# Mutating a nanobody against an anti-sigma factor antagonist

The starting design is a nanobody (VHH) modelled with all three CDRs against a mostly helical face of its target, an anti-sigma factor antagonist from Pseudonocardiaceae. All structures and binding effects here are computed, not measured in a lab.

Target sequence: MTAADVVVHAQGSTIEIRLSGEIDLSNSDAVREKIFASISNHLVAVTLDLSEVSYIDSAGLRVLFALTERLRLLQTKCTMIAPPGSPTRRVLEMTGMNSVAELKP

Starting nanobody: EVQLVESGGGVVQPGGSLRLSCAASGFTIKDYFMYWYRQAAGIERELIASILDSGMTLYVDSVKGRFTISRDNSENTMYLQMNSLRAEDTGLYYCAALNFRNRKVNEYWGQGTLVTVSS

This is the structural model for those sequences.
């Protein structure tokens, strides 16, 4: 199974979720489950930090798009951190993630 | 070998419609993320629409409600239906696809098809 870590830090009605490692079909369900367990109806904002993600494919991207749809339904702000010039940033931009989430450096 | 070939561009009056096609060879579009980009003179390419391998579609605000991205898996072709065209829609339209083969993100681009909206 491909290795990835999901670390959640909550501060009142906001949370930061830090992903690290690689996300593909072998682990995407586990990553999704851990992320979604941290989402509750009281949150006003979620920040997903992808700066330590070294690889993400279509399976991982489906998890991210599913998160954006869940947060849209909850009227919760979604921000994703990905460093400019990184492969992850490029993929987020090419797939249109900036139309459903705020992308930050 | 992977190729993307756009067609359907042309000159149209404001308020008019065009349908762009992107014929793919060398891969099956059903399993890929596919996109339309456009480039106006002197401006960098901008993403305007995406269709994910799940079939989910995404649009930038400037084209929402006017443009529709779709695909026909039996013809291995992606389309962009453009309605209510405006002068600001003038530009070179590219199709693109992402491939995740060999744990790399690979980008494939067409040559572009020109759309001119003028009265």
């Amino acid at each position: 199974m491909t290795a990835a870590d999901v670390v959640v830090h909550a501060q009142g009605s906001t949370i930061e979720i830090r992903l690290s490692g690689e996300i593909d079909l072998s682990n995407s369900d586990a990553v999704r489950e851990k992320i979604f367990a941290s989402i509750s109806n009281h949150l006003v904002a979620v920040t997903l930090d992808l700066s330590e993600v070294s690889y993400i494919d279509s399976a991982g991207l489906r998890v991210l798009f599913a998160l954006t749809e869940r947060l849209r339904l909850l009227q919760t702000k979604c921000t994703m951190i990905a460093p400019p010039g990184s492969p992850t940033r490029r993929v987020l931009e090419m797939t249109g993630m900036n139309s459903v989430a705020e992308l930050k450096p | 070998e992977v190729q993307l070939v756009e067609s359907g561009g042309g000159v149209v009056q404001p308020g008019g419609s065009l349908r762009l096609s992107c014929a793919a060879s060398g891969f099956t579009i059903k399993d890929y993320f596919m996109y339309w980009y456009r480039q106006a003179a002197g401006i960098e390419r901008e993403l305007i629409a995406s269709i994910l391998d799940s079939g989910m579609t995404l649009y930038v605000d400037s084209v929402k409600g006017r443009f529709t991205i779709s695909r026909d898996n039996s013809e291995n072709t992606m389309y962009l239906q453009m309605n209510s065209l405006r002068a600001e829609d003038t530009g070179l339209y590219y199709c693109a696809a992402l491939n995740f083969r060999n744990r790399k993100v690979n980008e494939y681009w067409g040559q572009g098809t020109l759309v001119t909206v003028s009265s």

Numbering is sequential along each chain. The nanobody's F33 rests on target S58, L61, F65 and T95, with its F100 alongside on D57, S58 and L61. Its L52 and L58 cover target F65, while its Y35, L98 and V105 share the target's V91, M94 and T95. Salt bridges surround this largely hydrophobic center: nanobody D53 with target R62, R103 with target E22 and D24, and E107 with target R90.

Each mutant is made from, and compared with, the best design so far, called the template. All mutations are in the nanobody.

## N to Y at position 106

Changing N to Y at position 106 in CDR3 leaves predicted binding about the same. Neither side chain keeps contact with the target, so the ring apparently has nothing to offer here. New packing elsewhere, L47 on target G96 and F100 on target V91, brings no clear benefit, and the template keeps N106.

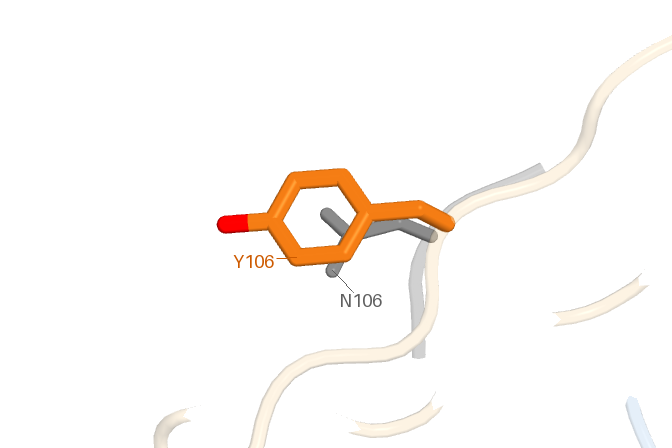
N to Y at position 106, with the old side chain gray and the new one orange; target residues, blue in close-ups, are too distant to appear here. Here and below, any dashes link polar atoms that lie close in one sampled model; only those that persist from model to model count as bonds in the text.

## F to L at position 33, D to W at 53, F to Y at 100

Together these mutations are predicted to impair binding severely. They shrink the central F33, remove the charge that pairs with target R62, and add a hydroxyl to the ring lying on target L61. Any of these could matter, but the mutant cannot be placed reliably, so its contacts are unknown. None is kept.

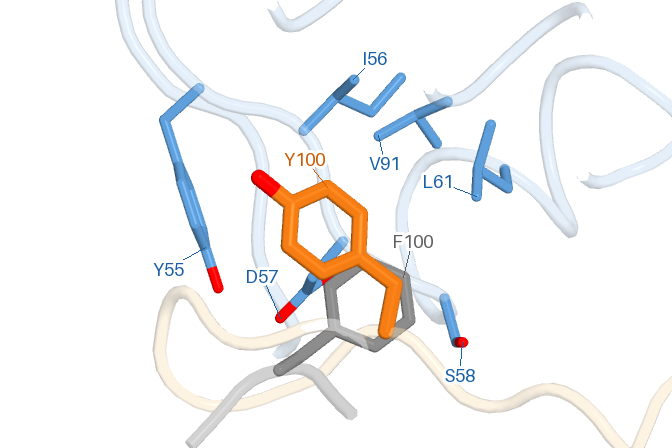
F to Y at position 100, near target Y55, D57, S58, L61 and V91.

## R to V at position 103

On its own, R to V at position 103 is predicted to impair binding severely. R103 forms salt bridges with target E22 and D24 and leans on target Y55. Short, uncharged valine can supply neither the reach nor the charge, and no dependable binding orientation emerges. This suggests that R103 anchors CDR3, and it stays.

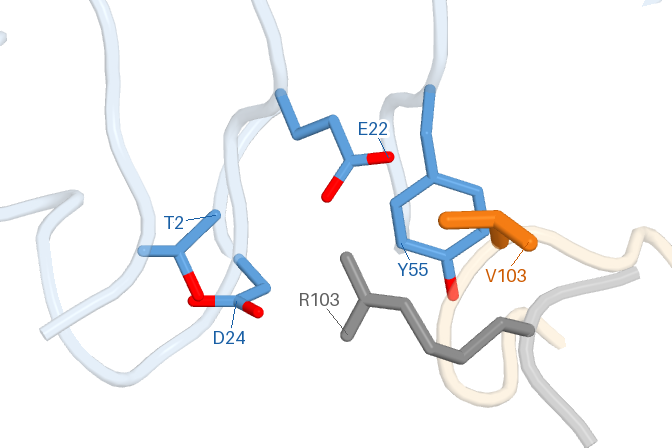
R to V at position 103, overlaid on the template's pose beside target E22, D24 and Y55.

## F to V at position 33, Y to W at 35, L to I at 58

Predicted binding is essentially unchanged by this trio. V33 only grazes target S58, giving up phenylalanine's broad packing. W35 still lies on target M94 and T95 and adds a hydrogen bond to the M94 backbone, while I58 stays on target F65.

Elsewhere, L52 leaves target F65, L47 reaches target T95 and G96, and D53 hydrogen-bonds to target S58. Gains and losses may be cancelling. The template stands.

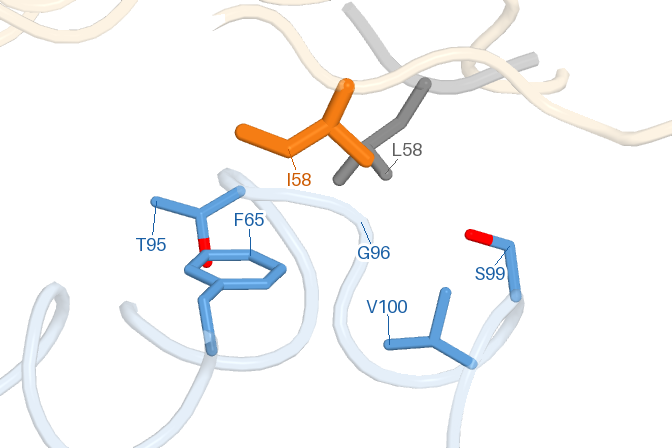
L to I at position 58, among target F65, T95, G96, S99 and V100.

## F to R at position 100

F to R at position 100 is predicted to impair binding and is dropped. The ring lies against target D57, S58 and L61, whereas the arginine mutant has no well-defined placement. Although the acidic D57 might look like a partner for arginine, this spot seems to prefer a flat hydrophobic group.

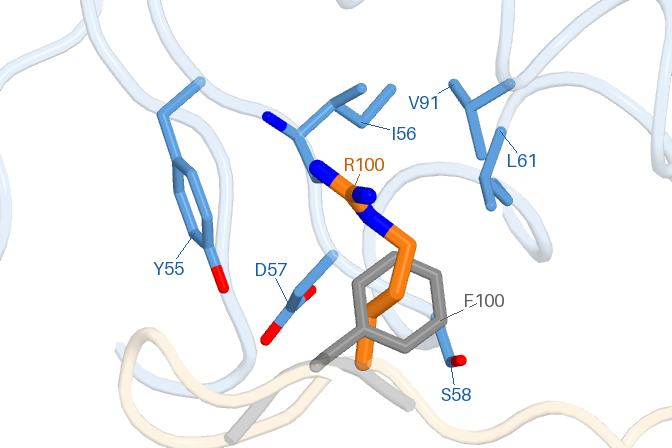
F to R at position 100, with target Y55, D57, S58 and L61 nearby.

## M to L at position 56, L to N at 58

This CDR2 pair is predicted to impair binding. L56 settles onto target F65, which methionine only brushed, and N58 still touches that ring. L47 and F100 also gain packing, so the contacts alone don't explain the loss. One possibility is that asparagine's polar amide is a poor neighbor for a hydrophobic ring, but neither mutation is tested separately. Both are discarded.

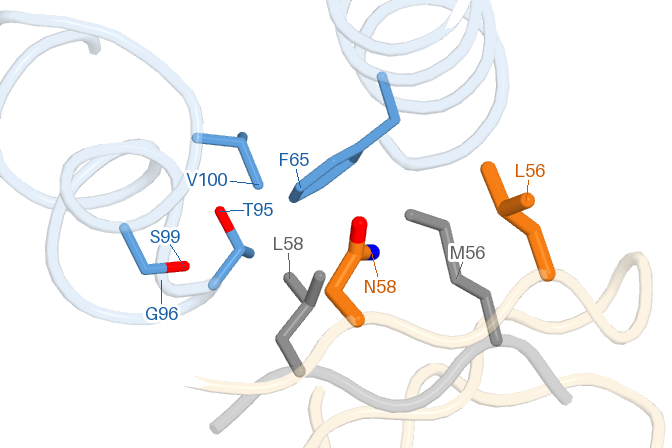
M to L at position 56 and L to N at 58, around target F65, S99 and V100.

## L to I at position 98, E to K at 107

This CDR3 pair is predicted to improve binding and becomes the template. I98 keeps leucine's contact with target M94, while K107 gives up both glutamate's salt bridge to target R90 and its packing on M94.

The nanobody also shifts. Y35 leaves target M94 and replaces S50 as hydrogen-bond partner to the target's T95 backbone, M56 reaches target E69, and R103 loses target D24. The benefit may come from this reseating, though neither mutation can be credited alone. A salt bridge in a model is evidently not always worth preserving.

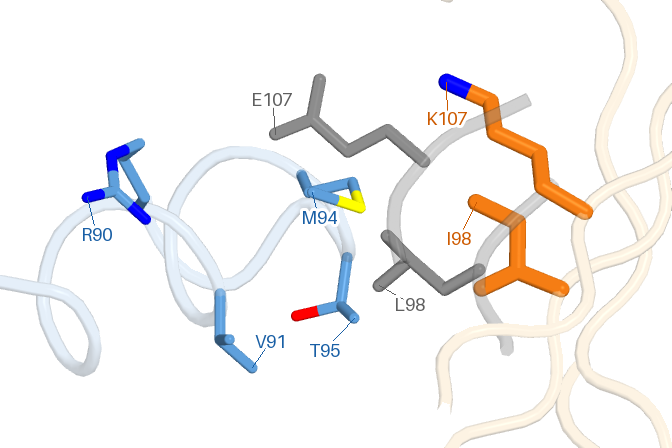
L to I at position 98 and E to K at 107, facing target R90, V91, M94 and T95.

## Y to R at position 35, N to F at 102

These mutations are predicted to impair binding greatly, so the template stands. There, Y35 rests on target T95 and bonds to its backbone, while N102 merely skims target Y55. The mutant's position is too uncertain to read. Burying a charge at 35 is a plausible cost, but the bulky F102 could contribute.

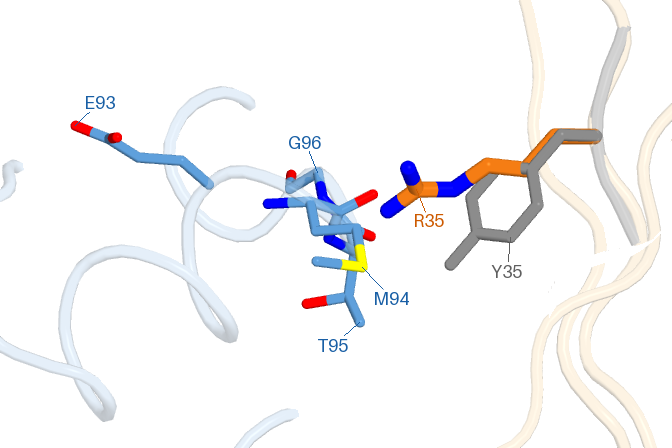
Y to R at position 35, superimposed on the template's pose near target E93, M94, T95 and G96.

## F to Y at position 33, D to F at 53, R to W at 103

A large impairment of binding is predicted for this set, which is not kept. It adds a hydroxyl to the tightly packed F33 and removes the charges that pair D53 with target R62 and R103 with target E22. No reliable complex results. Aromatic bulk probably cannot stand in for those charge pairs.

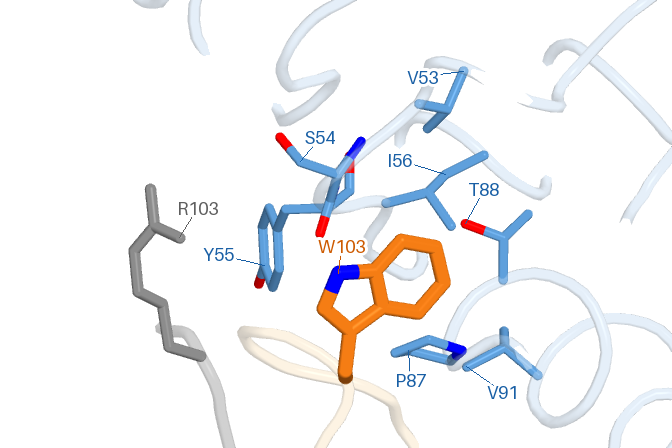
R to W at position 103, laid onto the template's pose near target S54, Y55, I56 and V91.

## N to G at position 102, R to G at 103, K to L at 107

This combination is predicted to impair binding sharply and is set aside. N102 and K107 contribute little direct contact in the template, but R103 engages target E22 and Y55. Losing it is the likeliest cause, given the valine result, and adjacent glycines may also loosen the loop. The mutant's own contacts remain unresolved.

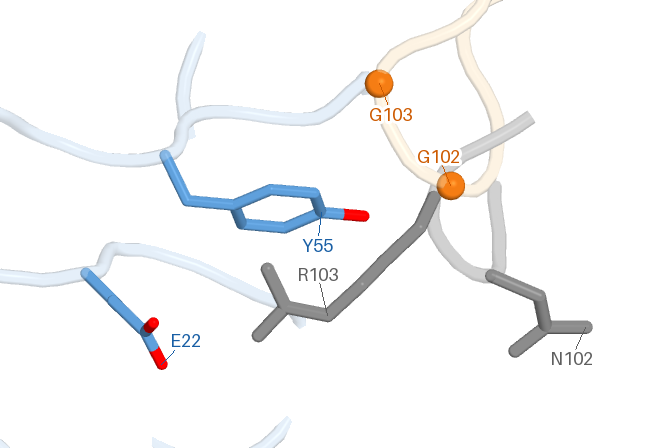
N to G at position 102 and R to G at 103, beside target E22 and Y55.

## I to F at position 29, S to N at 54, R to A at 101

These three are predicted to improve binding, and all enter the template. N54 rests against target R62, where serine had no lasting contact. Position 29 stays off the interface, and A101 loses only a glancing touch on target Y55.

Farther away, I98 gains target T95 and K107 hydrogen-bonds to the target's M94 backbone. N54 is the most direct explanation, but changes in loop shape from the other two could matter as much.

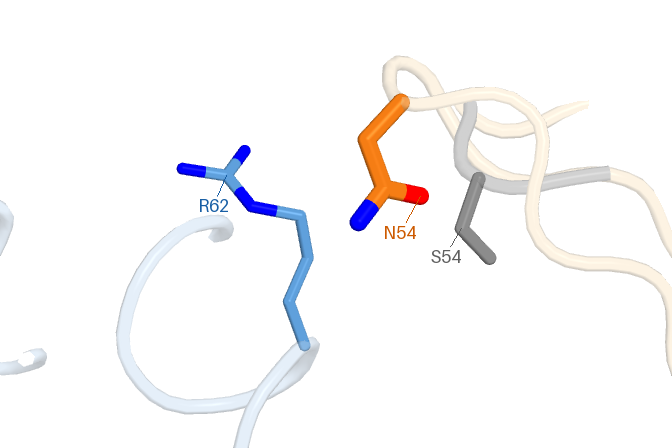
S to N at position 54, next to target R62.

## D to P at position 53, R to Q at 103

Binding is predicted to be heavily impaired by this pair, and neither is retained. The new residues cannot form the template's salt bridges to target R62 and E22, and the mutant finds no convincing orientation. Glutamine is polar but neutral, which fits a need for charge at 103, although proline may also distort CDR2.

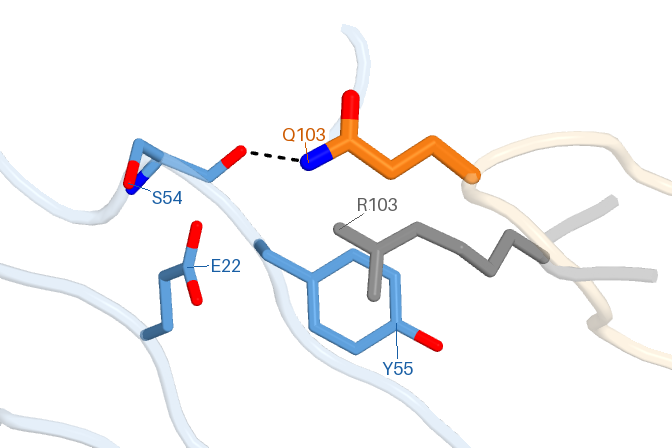
R to Q at position 103, with target E22, S54 and Y55.

## I to L at position 98, K to E at 107

Restoring these starting residues is predicted to impair binding. Salt bridges return between E107 and target R90 and between R103 and target D24. However, positions 35 and 107 lose their hydrogen bonds to the target backbone, L98 misses target T95, and CDR2 loses some packing. The arrangement with backbone bonds appears to be worth more than the extra charge pairs, so I98 and K107 stay.

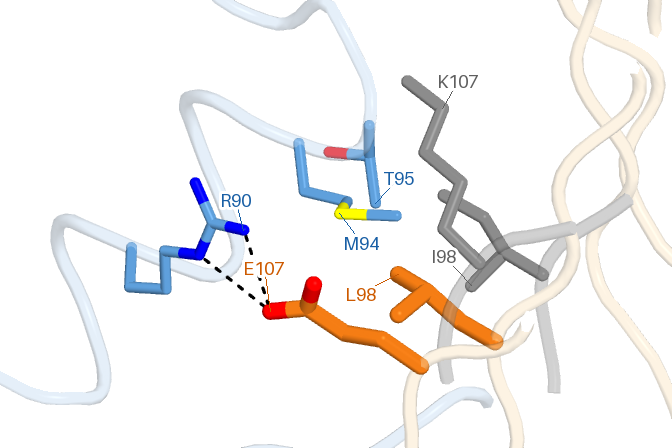
I to L at position 98 and K to E at 107, opposite target R90, M94 and T95.

## F to W at position 33, Y to F at 35, R to E at 103

This mutant is predicted to impair binding drastically and is dropped. W33 covers more of the target, adding F65 and T95, but F35 lacks the hydroxyl that bonded to the T95 backbone. E103 lets go of target E22 and Y55, plausibly repelled by the acid. CDR2 also loses packing on target R62, F65 and E69. Whatever the larger ring offers, it does not offset the rest.

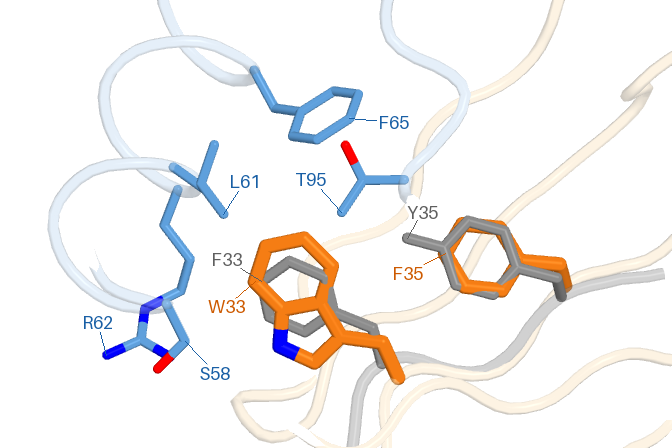
F to W at position 33 and Y to F at 35, against target S58, L61, R62, F65 and T95.

## L to I at position 58

Alone, L to I at position 58 is predicted to improve binding, and it joins the template. Both isomers touch target F65, so the contacts don't reveal why; isoleucine's branching may simply fit better. The same mutation appeared earlier in a neutral trio, where its companions or the different template may have masked a benefit.

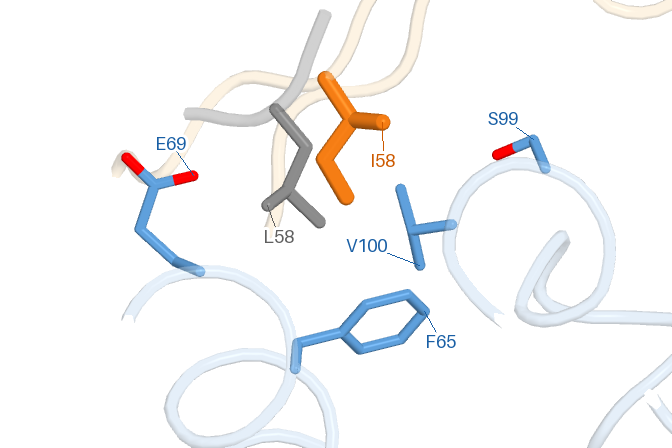
L to I at position 58, near target F65, E69, S99 and V100.

## K to N at position 107

K to N at position 107 is predicted to impair binding, so lysine stays. Asparagine, presumably too short, loses the hydrogen bond to the target's M94 backbone and only brushes that residue. I98 slips off target T95 and V105 off target M94. New hydrogen bonds from the F100 backbone to target S58 apparently fail to compensate.

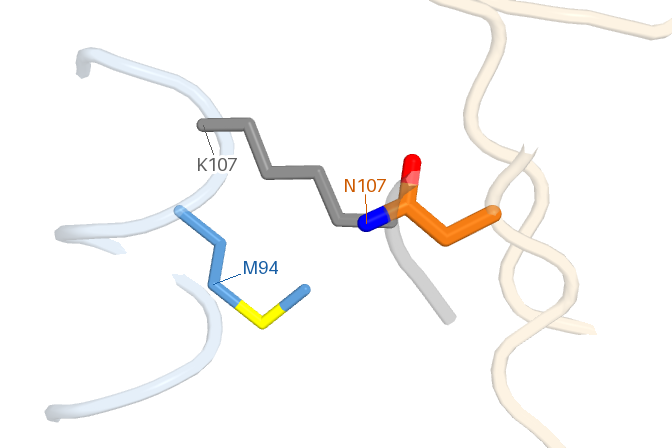
K to N at position 107, beside target M94.

## The best design and what the target wants

The best design carries I to F at position 29, S to N at 54, L to I at 58 and 98, R to A at 101, and E to K at 107. It is predicted to bind far better than the start, with a confidently modelled interface.

Final nanobody: EVQLVESGGGVVQPGGSLRLSCAASGFTFKDYFMYWYRQAAGIERELIASILDNGMTIYVDSVKGRFTISRDNSENTMYLQMNSLRAEDTGLYYCAAINFANRKVNKYWGQGTLVTVSS

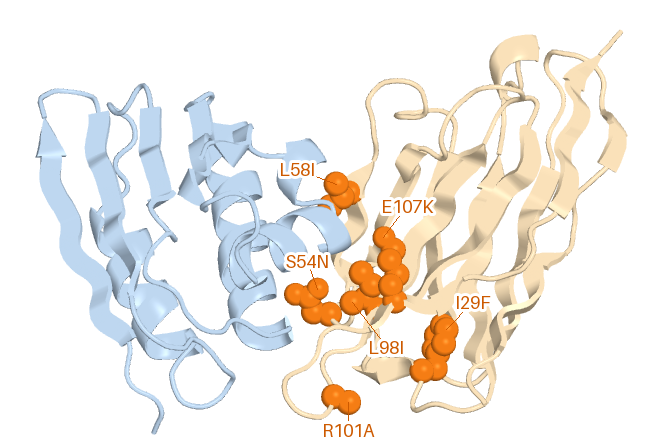
The final complex, with the target pale blue, the nanobody pale orange and side chains that differ from the start as orange spheres.

The predictions favor a hydrophobic center on the nanobody: aromatic F33 and F100 over target S58 and L61, nonpolar L52, M56 and I58 around target F65, and branched I98 and V105 on the target's V91, M94 and T95 patch.

Around it, they favor specific polar partners. The clearest is R103, long and positive, against target E22 and Y55, since every mutant replacing it fares far worse. Acidic D53 and neighboring N54 meet target R62, while Y35 and K107 provide hydrogen-bond donors that reach the target backbone at T95 and M94.

They disfavor losing the arginine at 103, putting arginine at 100, shortening 107 to asparagine, or restoring L98 and E107 together. With less certainty, because these mutations come only in combinations, they also argue against removing the acid at 53, placing a charge at 35, or making 58 polar.